# Nanobody mutations against a Colossusvirus EFTs/EF1B domain protein

The target is the translation elongation factor EFTs/EF1B dimerisation domain-containing protein from Colossusvirus.

Target sequence: MSVGRISTYTHSDKITPNKGAAVVKVTCQTDFAAKTDEFIAFADKVAKFSFASLVVAGDISGWKQVIESFPDLEEERQALSKTLKETVTVEDIVILTL

Starting nanobody, numbered sequentially along the chain: QVQLVESGGGLVQPGGSLRLSCAASGSISRYRIMGWYRQAPGKQRELVAHILDDVIIDYADSVKGRFTISRDNAKNTVYLQMNSLKPEDTAVYYCNEKAYYSGRRGRARGTVYESWGQGTQVTVSS

This is the structural model for those sequences.
């Protein structure tokens, strides 16, 4: 059983509502860490930035591709791991687009 | 292809404001991420702000609360409103676009195209 959060981001533009979405799995070790505002905010940011990586990387792929497009996000993951004293891992990313 | 034309740079005193514009022309794509980067002398080019379509993605921490990215879809133009300018904001500001085009049938992959503007100088000094 994984401890962490499933976060989602749904993307719309003025012409096409709900034209794409990302679902991400971000894990840690304790429920206490997973419920912190910092962990939740990071997981939600991962969902948004993972969706954006589609237009930057041209490929729906894992964390390695996301951080090639958005390197500061890996620094944020590492800082969060340090603050929480837990291993924060982006496990899965699923992206759908119209 | 997309052509990016920047304007609005200049010399301004600390505490002043500037508004940069980036007009995009060329191909339409399904998803467009546009942004502003800056490069100070002797430093690496750094992200200032990103916008995906009309949704703001990110700001650099150093500009949060002072700079605002926005987009006018009717004019296909991205703006950077820069307020409370500091000498540290002195740099060449570049407009950037990344766009995803669908690939050919049978290969299933699309292509990401990246375009840069020529840059516009912003100088903040007394």
């Amino acid at each position: 059983m994984s401890v962490g959060r499933i976060s989602t981001y749904t993307h719309s533009d003025k012409i096409t509502p709900n034209k794409g979405a990302a679902v991400v799995k971000v894990t840690c070790q304790t429920d206490f860490a997973a419920k912190t505002d910092e962990f939740i905010a990071f997981a939600d940011k991962v969902a948004k930035f993972s969706f954006a990586s589609l237009v930057v990387a041209g490929d729906i792929s894992g964390w390695k591709q996301v951080i090639e497009s958005f390197p500061d996000l890996e620094e944020e993951r590492q800082a969060l791991s340090k603050t929480l004293k837990e291993t924060v891992t982006v496990e899965d990313i699923v992206i759908l687009t119209l | 292809q997309v052509q990016l034309v920047e304007s609005g740079g200049g010399l301004v005193q600390p505490g002043g404001s500037l508004r940069l514009s980036c007009a995009a022309s060329g191909s339409i794509s399904r998803y467009r991420i546009m942004g502003w980067y800056r490069q100070a002398p002797g430093k690496q080019r750094e992200l200032v702000a990103h916008i995906l379509d009309d949704v703001i993605i990110d700001y650099a921490d150093s500009v949060k609360g002072r700079f605002t990215i926005s987009r006018d879809n009717a004019k296909n133009t991205v703006y950077l409103q820069m307020n409370s300018l500091k000498p540290e904001d002195t740099a060449v500001y570049y407009c950037n676009e990344k766009a995803y085009y669908s690939g050919r049938r049978g290969r299933a992959r699309g292509t990401v195209y990246e375009s840069w503007g020529q840059g516009t100088q912003v100088t903040v000094s007394s």

All structures and binding outcomes here are computed predictions, with no affinity measurements behind them.

## CDR3 and the polar patch around target His11

The first candidate carries p.Ser102Gly in CDR3, and its predicted affinity is higher. Neither serine nor glycine holds a steady contact with the target. Elsewhere, binder Tyr31 gains a hydrogen bond to the backbone of target Leu98, and binder Gly110 forms a backbone-to-backbone hydrogen bond with target Gly58. Binder Ile33 loses target Val56, and binder Leu52 loses target Ala52. Glycine allows more backbone conformations, which may help the loop settle. This candidate becomes the template, the design on which further mutations are made.

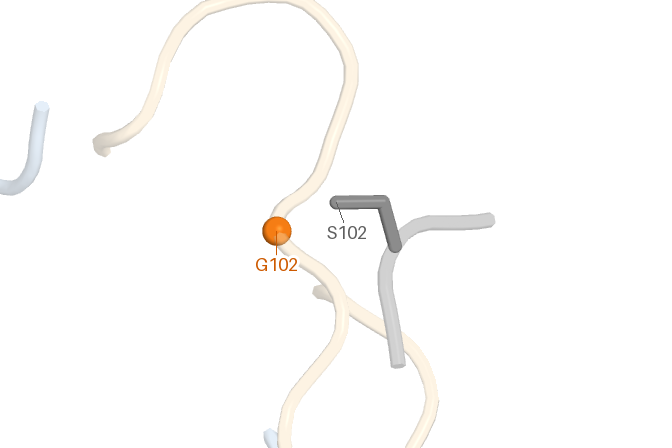
Close-up of p.Ser102Gly, with the old side chain gray and the new one orange; target residues, blue in these views, are too distant to appear. Only one of the repeated predictions is pictured each time, with dashes for its possible hydrogen bonds; the discussion ignores those that don't recur across predictions.

With p.Asp53Asn in CDR2, the nanobody is less likely to bind, by the model. The aspartate hydrogen-bonds to target His11 and forms a salt bridge with target Lys19, despite lying near the negative target Asp13. Asparagine hydrogen-bonds to His11 and Asp13 but cannot form the salt bridge. The attraction to Lys19 seems to outweigh the repulsion from Asp13, and the aspartate stays.

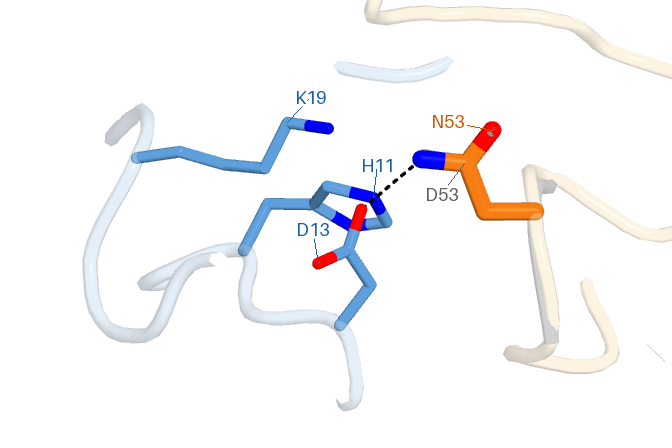
Position 53 in p.Asp53Asn, with target His11, Asp13 and Lys19.

## The helix face around target Val55

In CDR1, p.Ile33Leu has a positive predicted effect. The template's isoleucine lies against target Ala52 and Val55, while leucine touches only Val55. Binder Leu52 regains target Ala52, binder Asp54 trades packing against target Lys14 for a hydrogen bond to its backbone, and binder Tyr31 loses target Val55. Moving the side-chain branch outward may let the neighbors fit better. Leu33 joins Gly102 in the template.

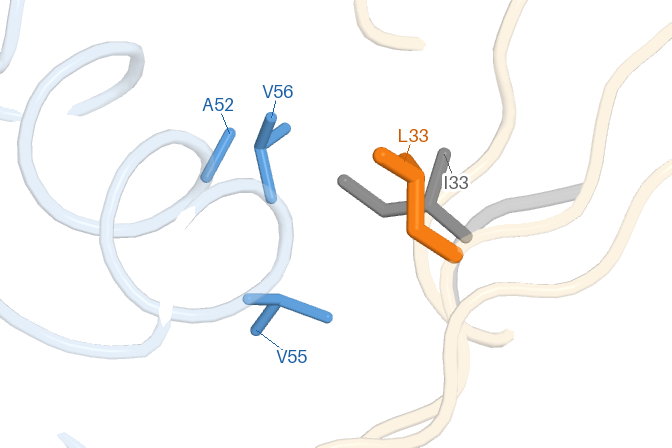
The p.Ile33Leu mutation beside target Ala52, Val55 and Val56.

Predicted affinity is much lower after p.Tyr100Leu in CDR3. Tyrosine covers target Leu54, Val55 and Gly58 at the end of the helix, whereas leucine reaches only Leu54. CDR2 also rearranges: binder Asp54 loses target Asp13 and Lys14, and binder Ile56 exchanges its backbone hydrogen bond to target Lys48 for packing against target Tyr9, Lys48 and Phe49. A broad ring probably covers this surface better than a branched chain. The template keeps Tyr100.

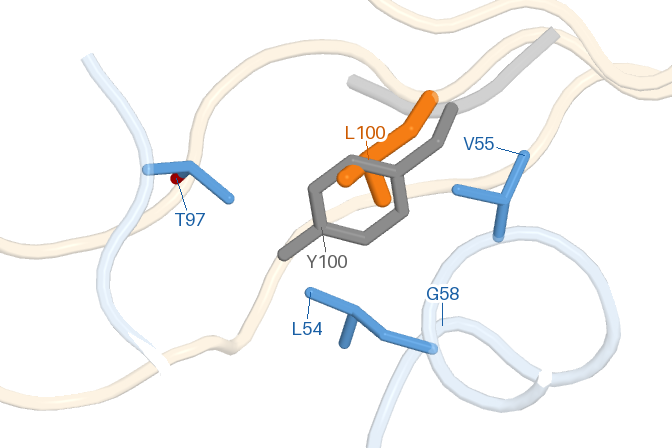
Position 100 in p.Tyr100Leu, with target Leu54, Val55, Gly58 and Thr97.

The CDR2 mutation p.Leu52Val makes binding far less likely, by the model. Leucine nestles among target His11, Phe51, Ala52 and Val55, bridging a strand and the helix. With valine, the complex has no reliable predicted arrangement, so there are no new contacts to compare. The shorter side chain may be unable to span this site, and it is not adopted.

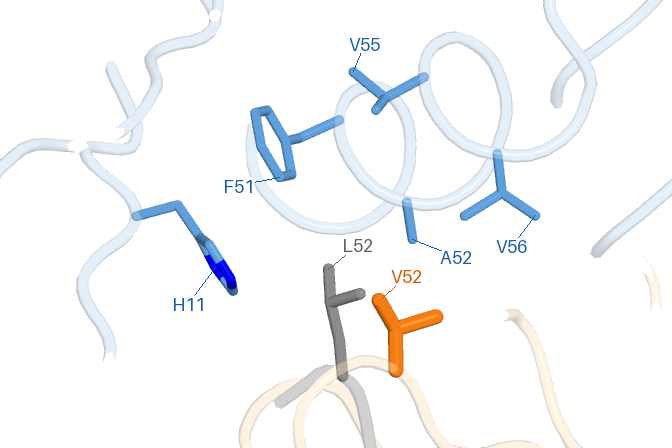
The p.Leu52Val mutation among target His11, Phe51, Ala52, Val55 and Val56.

For p.Tyr31Arg in CDR1, the predicted effect is strongly negative. Tyrosine rests against target His11, Lys19, Phe51 and Thr97 and hydrogen-bonds to the backbones of Lys19 and Leu98. Arginine only grazes target Lys19, Val55 and Thr97, and CDR3 loses its contacts with target Asp59 and, through Gly110, with target Gly58. A flexible, positive side chain near a lysine is probably a poor substitute for a ring that both packs and hydrogen-bonds. Tyr31 remains.

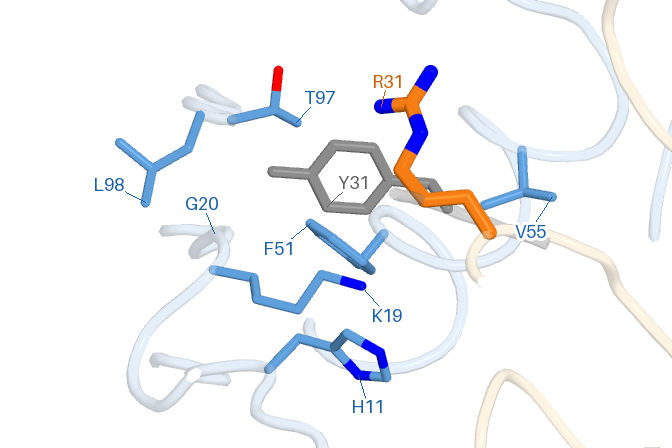
Position 31 in p.Tyr31Arg, with target residues including His11, Lys19, Phe51, Thr97 and Leu98.

The candidate with p.Leu52Phe has much lower predicted affinity. Phenylalanine touches target His11, Phe51, Ala52 and Val55, just as leucine does, and the only contact lost is between binder Arg109 and target Asp59. The contacts do not explain so large a drop. Taken with the valine result, it suggests that the site needs a particular size and shape as well as hydrophobicity. The template is unchanged.

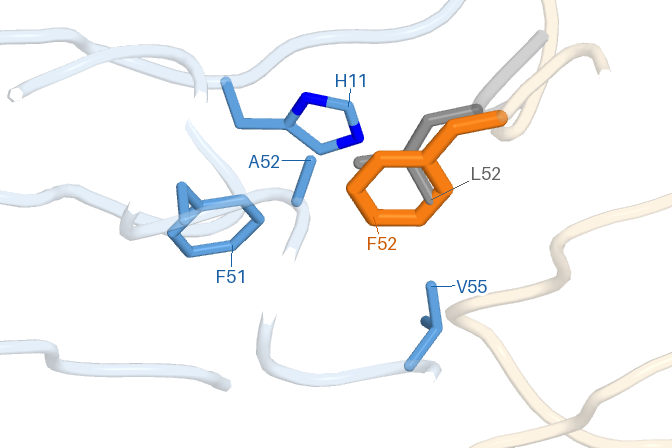
The p.Leu52Phe mutation with target His11, Phe51, Ala52 and Val55.

## Aromatic and charged contacts flanking the helix

Introducing p.Asp58Tyr in CDR2 lowers predicted affinity. The aspartate sits against target Phe49, while tyrosine meets target Phe70 instead, as does binder His50. Binder Asp54 loses target Asp13 and Lys14, and binder Ile56 gives up its backbone hydrogen bond for packing against target Tyr9 and Lys48. The new aromatic contact apparently fails to compensate for these shifts, so Asp58 is retained.

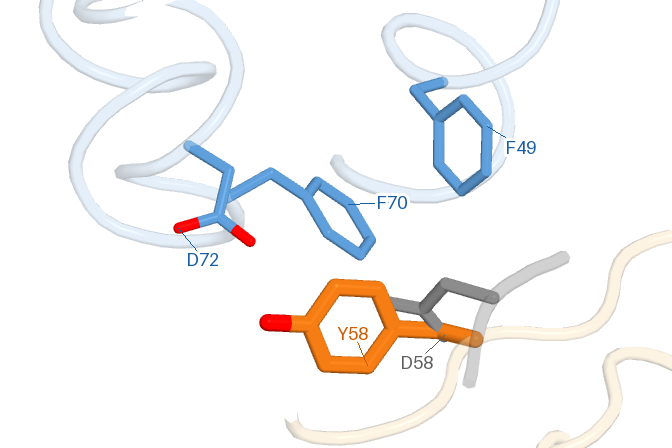
Position 58 in p.Asp58Tyr, with target Phe49, Phe70 and Asp72.

By the model, p.Tyr100Phe leaves the nanobody less likely to bind. Phenylalanine preserves the packing against target Leu54, Val55 and Gly58, yet CDR2 rearranges as it does with leucine here. The milder loss suggests that the ring supplies part of what this position needs. The hydroxyl seems to matter too, although no hydrogen bond from it is seen. Tyrosine stays.

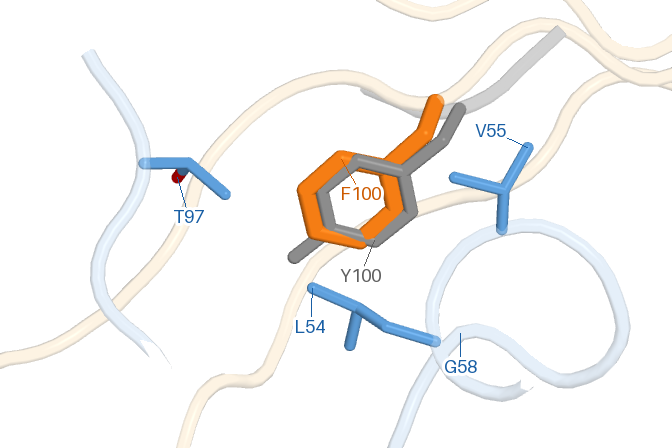
The p.Tyr100Phe mutation beside target Leu54, Val55, Gly58 and Thr97.

A large negative effect is predicted for p.Asp53Arg. The aspartate's links to target His11 and Lys19 give way to a complex that the model cannot place with confidence. Arginine might in principle pair with target Asp13, but it also brings bulk and positive charge next to Lys19. As with asparagine, losing the negative charge is a plausible cause, and the mutation is dropped.

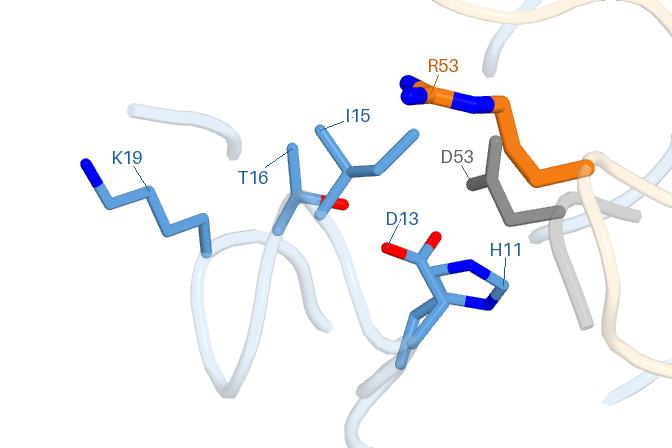
Position 53 in p.Asp53Arg, with target His11, Asp13, Ile15, Thr16 and Lys19.

Predicted affinity falls sharply with p.Ile57Thr in CDR2. Isoleucine fills a largely nonpolar patch formed by target Lys48, Phe49, Ala52 and Phe70, whereas threonine just brushes Phe49. Binder Asp54 and Ile56 shift as they do in the position 100 candidates. The smaller, more polar side chain probably leaves this patch poorly covered. The template keeps Ile57.

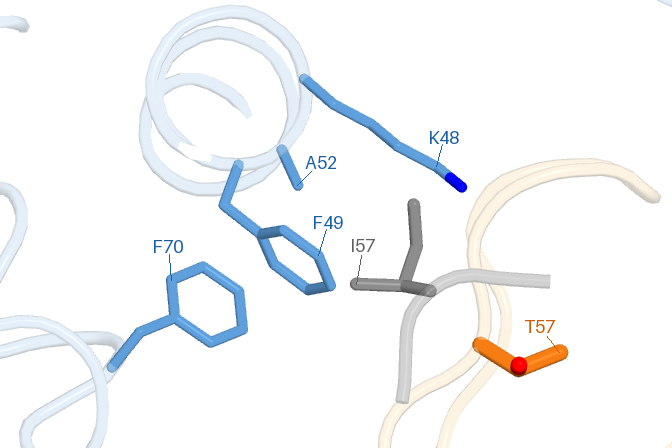
The p.Ile57Thr mutation with target Lys48, Phe49, Ala52 and Phe70.

## The CDR3 rim and the CDR2 core

With p.Ala108Gly in CDR3, binding becomes more likely, by the model. Both residues make only glancing contact with target Gly58, and nothing changes elsewhere, so the contacts leave the gain unexplained. As at position 102, added backbone freedom may help the loop. The template now carries Leu33, Gly102 and Gly108.

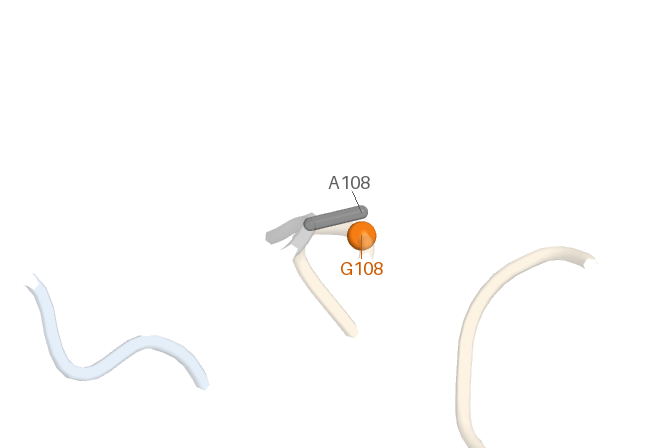
Close-up of p.Ala108Gly, with no target residue near enough to be drawn.

The p.Leu52Ser candidate is far less likely to bind, by the model. Leucine's packing against target His11, Phe51, Ala52 and Val55 is replaced by no dependable binding geometry. Small, polar serine presumably leaves the hydrophobic site unfilled. Along with valine and phenylalanine, it points to a close fit for leucine, which stays.

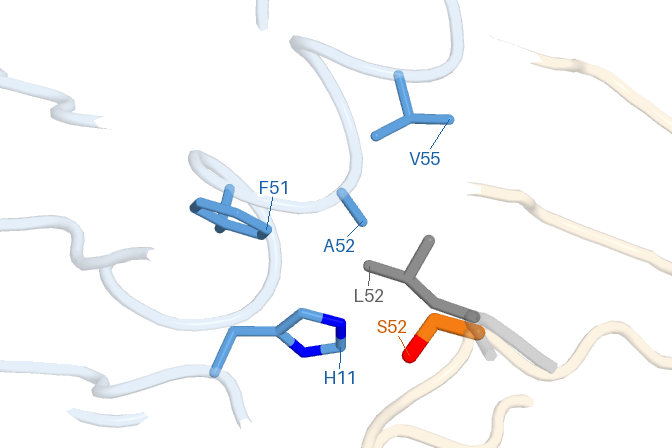
The p.Leu52Ser variant laid onto the template's pose, with target His11, Phe51, Ala52 and Val55.

In CDR3, p.Arg107Met leaves predicted affinity about the same. Arginine leans against target Leu96, while methionine has no lasting target contact. That packing, like the positive charge, therefore appears to contribute little. With no clear gain, the template keeps Arg107.

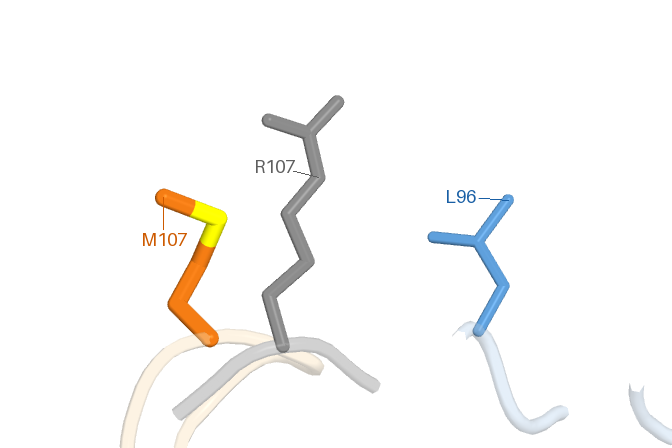
The p.Arg107Met mutation beside target Leu96.

The mutation p.Asp53Ile has a strongly negative predicted effect, and the model finds no convincing placement for the complex. The isoleucine side chain can supply neither the hydrogen bond to target His11 nor the salt bridge to target Lys19. Asparagine, which keeps the hydrogen bond, costs less, suggesting that both compact polarity and negative charge count here. Asp53 remains.

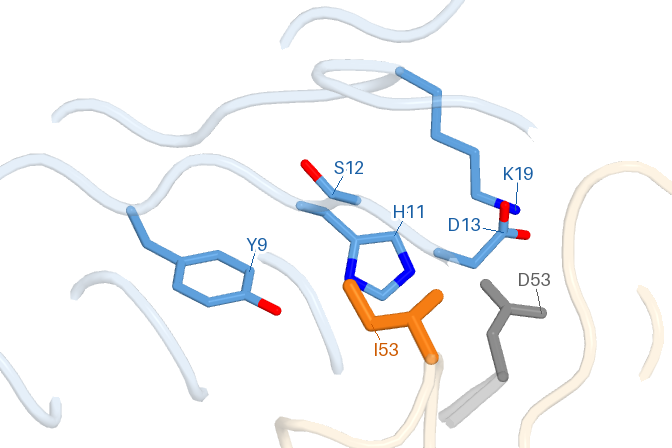
The p.Asp53Ile variant laid onto the template's pose, with target Tyr9, His11, Ser12, Asp13 and Lys19.

For p.Val55Ile in the binder's CDR2, predicted affinity is much lower. Valine lies against target His11, but isoleucine contacts target Lys48 instead. Binder Asp53 loses its salt bridge and binder Asp54 loses target Asp13 and Lys14, although binder Arg30 gains a hydrogen bond to the backbone of target Leu98. The extra carbon seems enough to displace the CDR2 turn, and valine is kept.

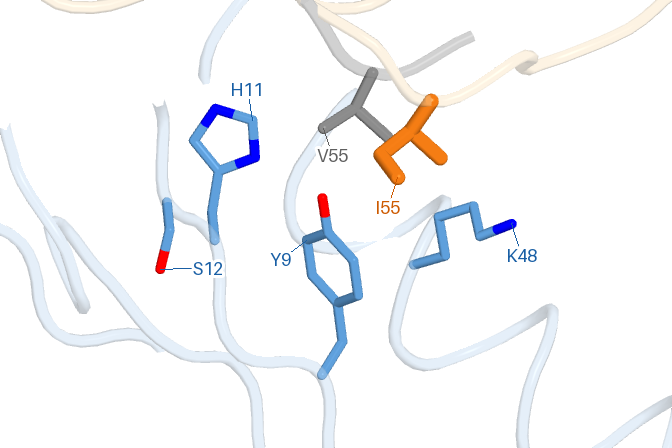
Binder position 55 in p.Val55Ile, with target Tyr9, His11, Ser12 and Lys48.

## The interface as a whole

The best design combines p.Ile33Leu, p.Ser102Gly and p.Ala108Gly. Its predicted affinity is much higher than that of the starting nanobody, and its interface is modelled with confidence.

Final sequence: QVQLVESGGGLVQPGGSLRLSCAASGSISRYRLMGWYRQAPGKQRELVAHILDDVIIDYADSVKGRFTISRDNAKNTVYLQMNSLKPEDTAVYYCNEKAYYGGRRGRGRGTVYESWGQGTQVTVSS

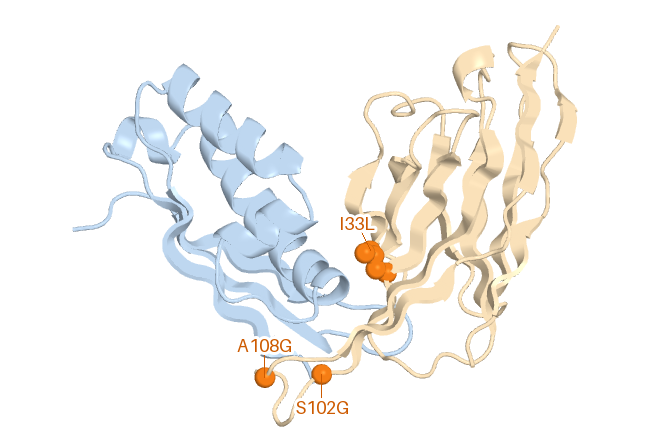
The whole final complex, with the target pale blue, the binder pale orange and the side chains that differ from the start as orange spheres.

The predictions favor a closely fitted hydrophobic core against the target's helix and neighboring strands. On the binder, that means leucine at 52, a nonpolar side chain such as isoleucine at 57 for the patch around target Phe49, and leucine over isoleucine at 33. Tyrosine is preferred at 31, where it both packs and hydrogen-bonds, and at 100, where it covers the end of the helix. The polar patch favors aspartate at binder position 53, linking target His11 and Lys19, with a compact valine at binder position 55.

In CDR3, the model prefers glycine at 102 and 108, which hardly touch the target, and tolerates methionine at 107. The predictions argue against resizing Leu52, enlarging binder Val55, removing the charge of Asp53, replacing Tyr31 or Tyr100, shrinking Ile57 to a polar residue, or placing a bulky tyrosine at binder position 58.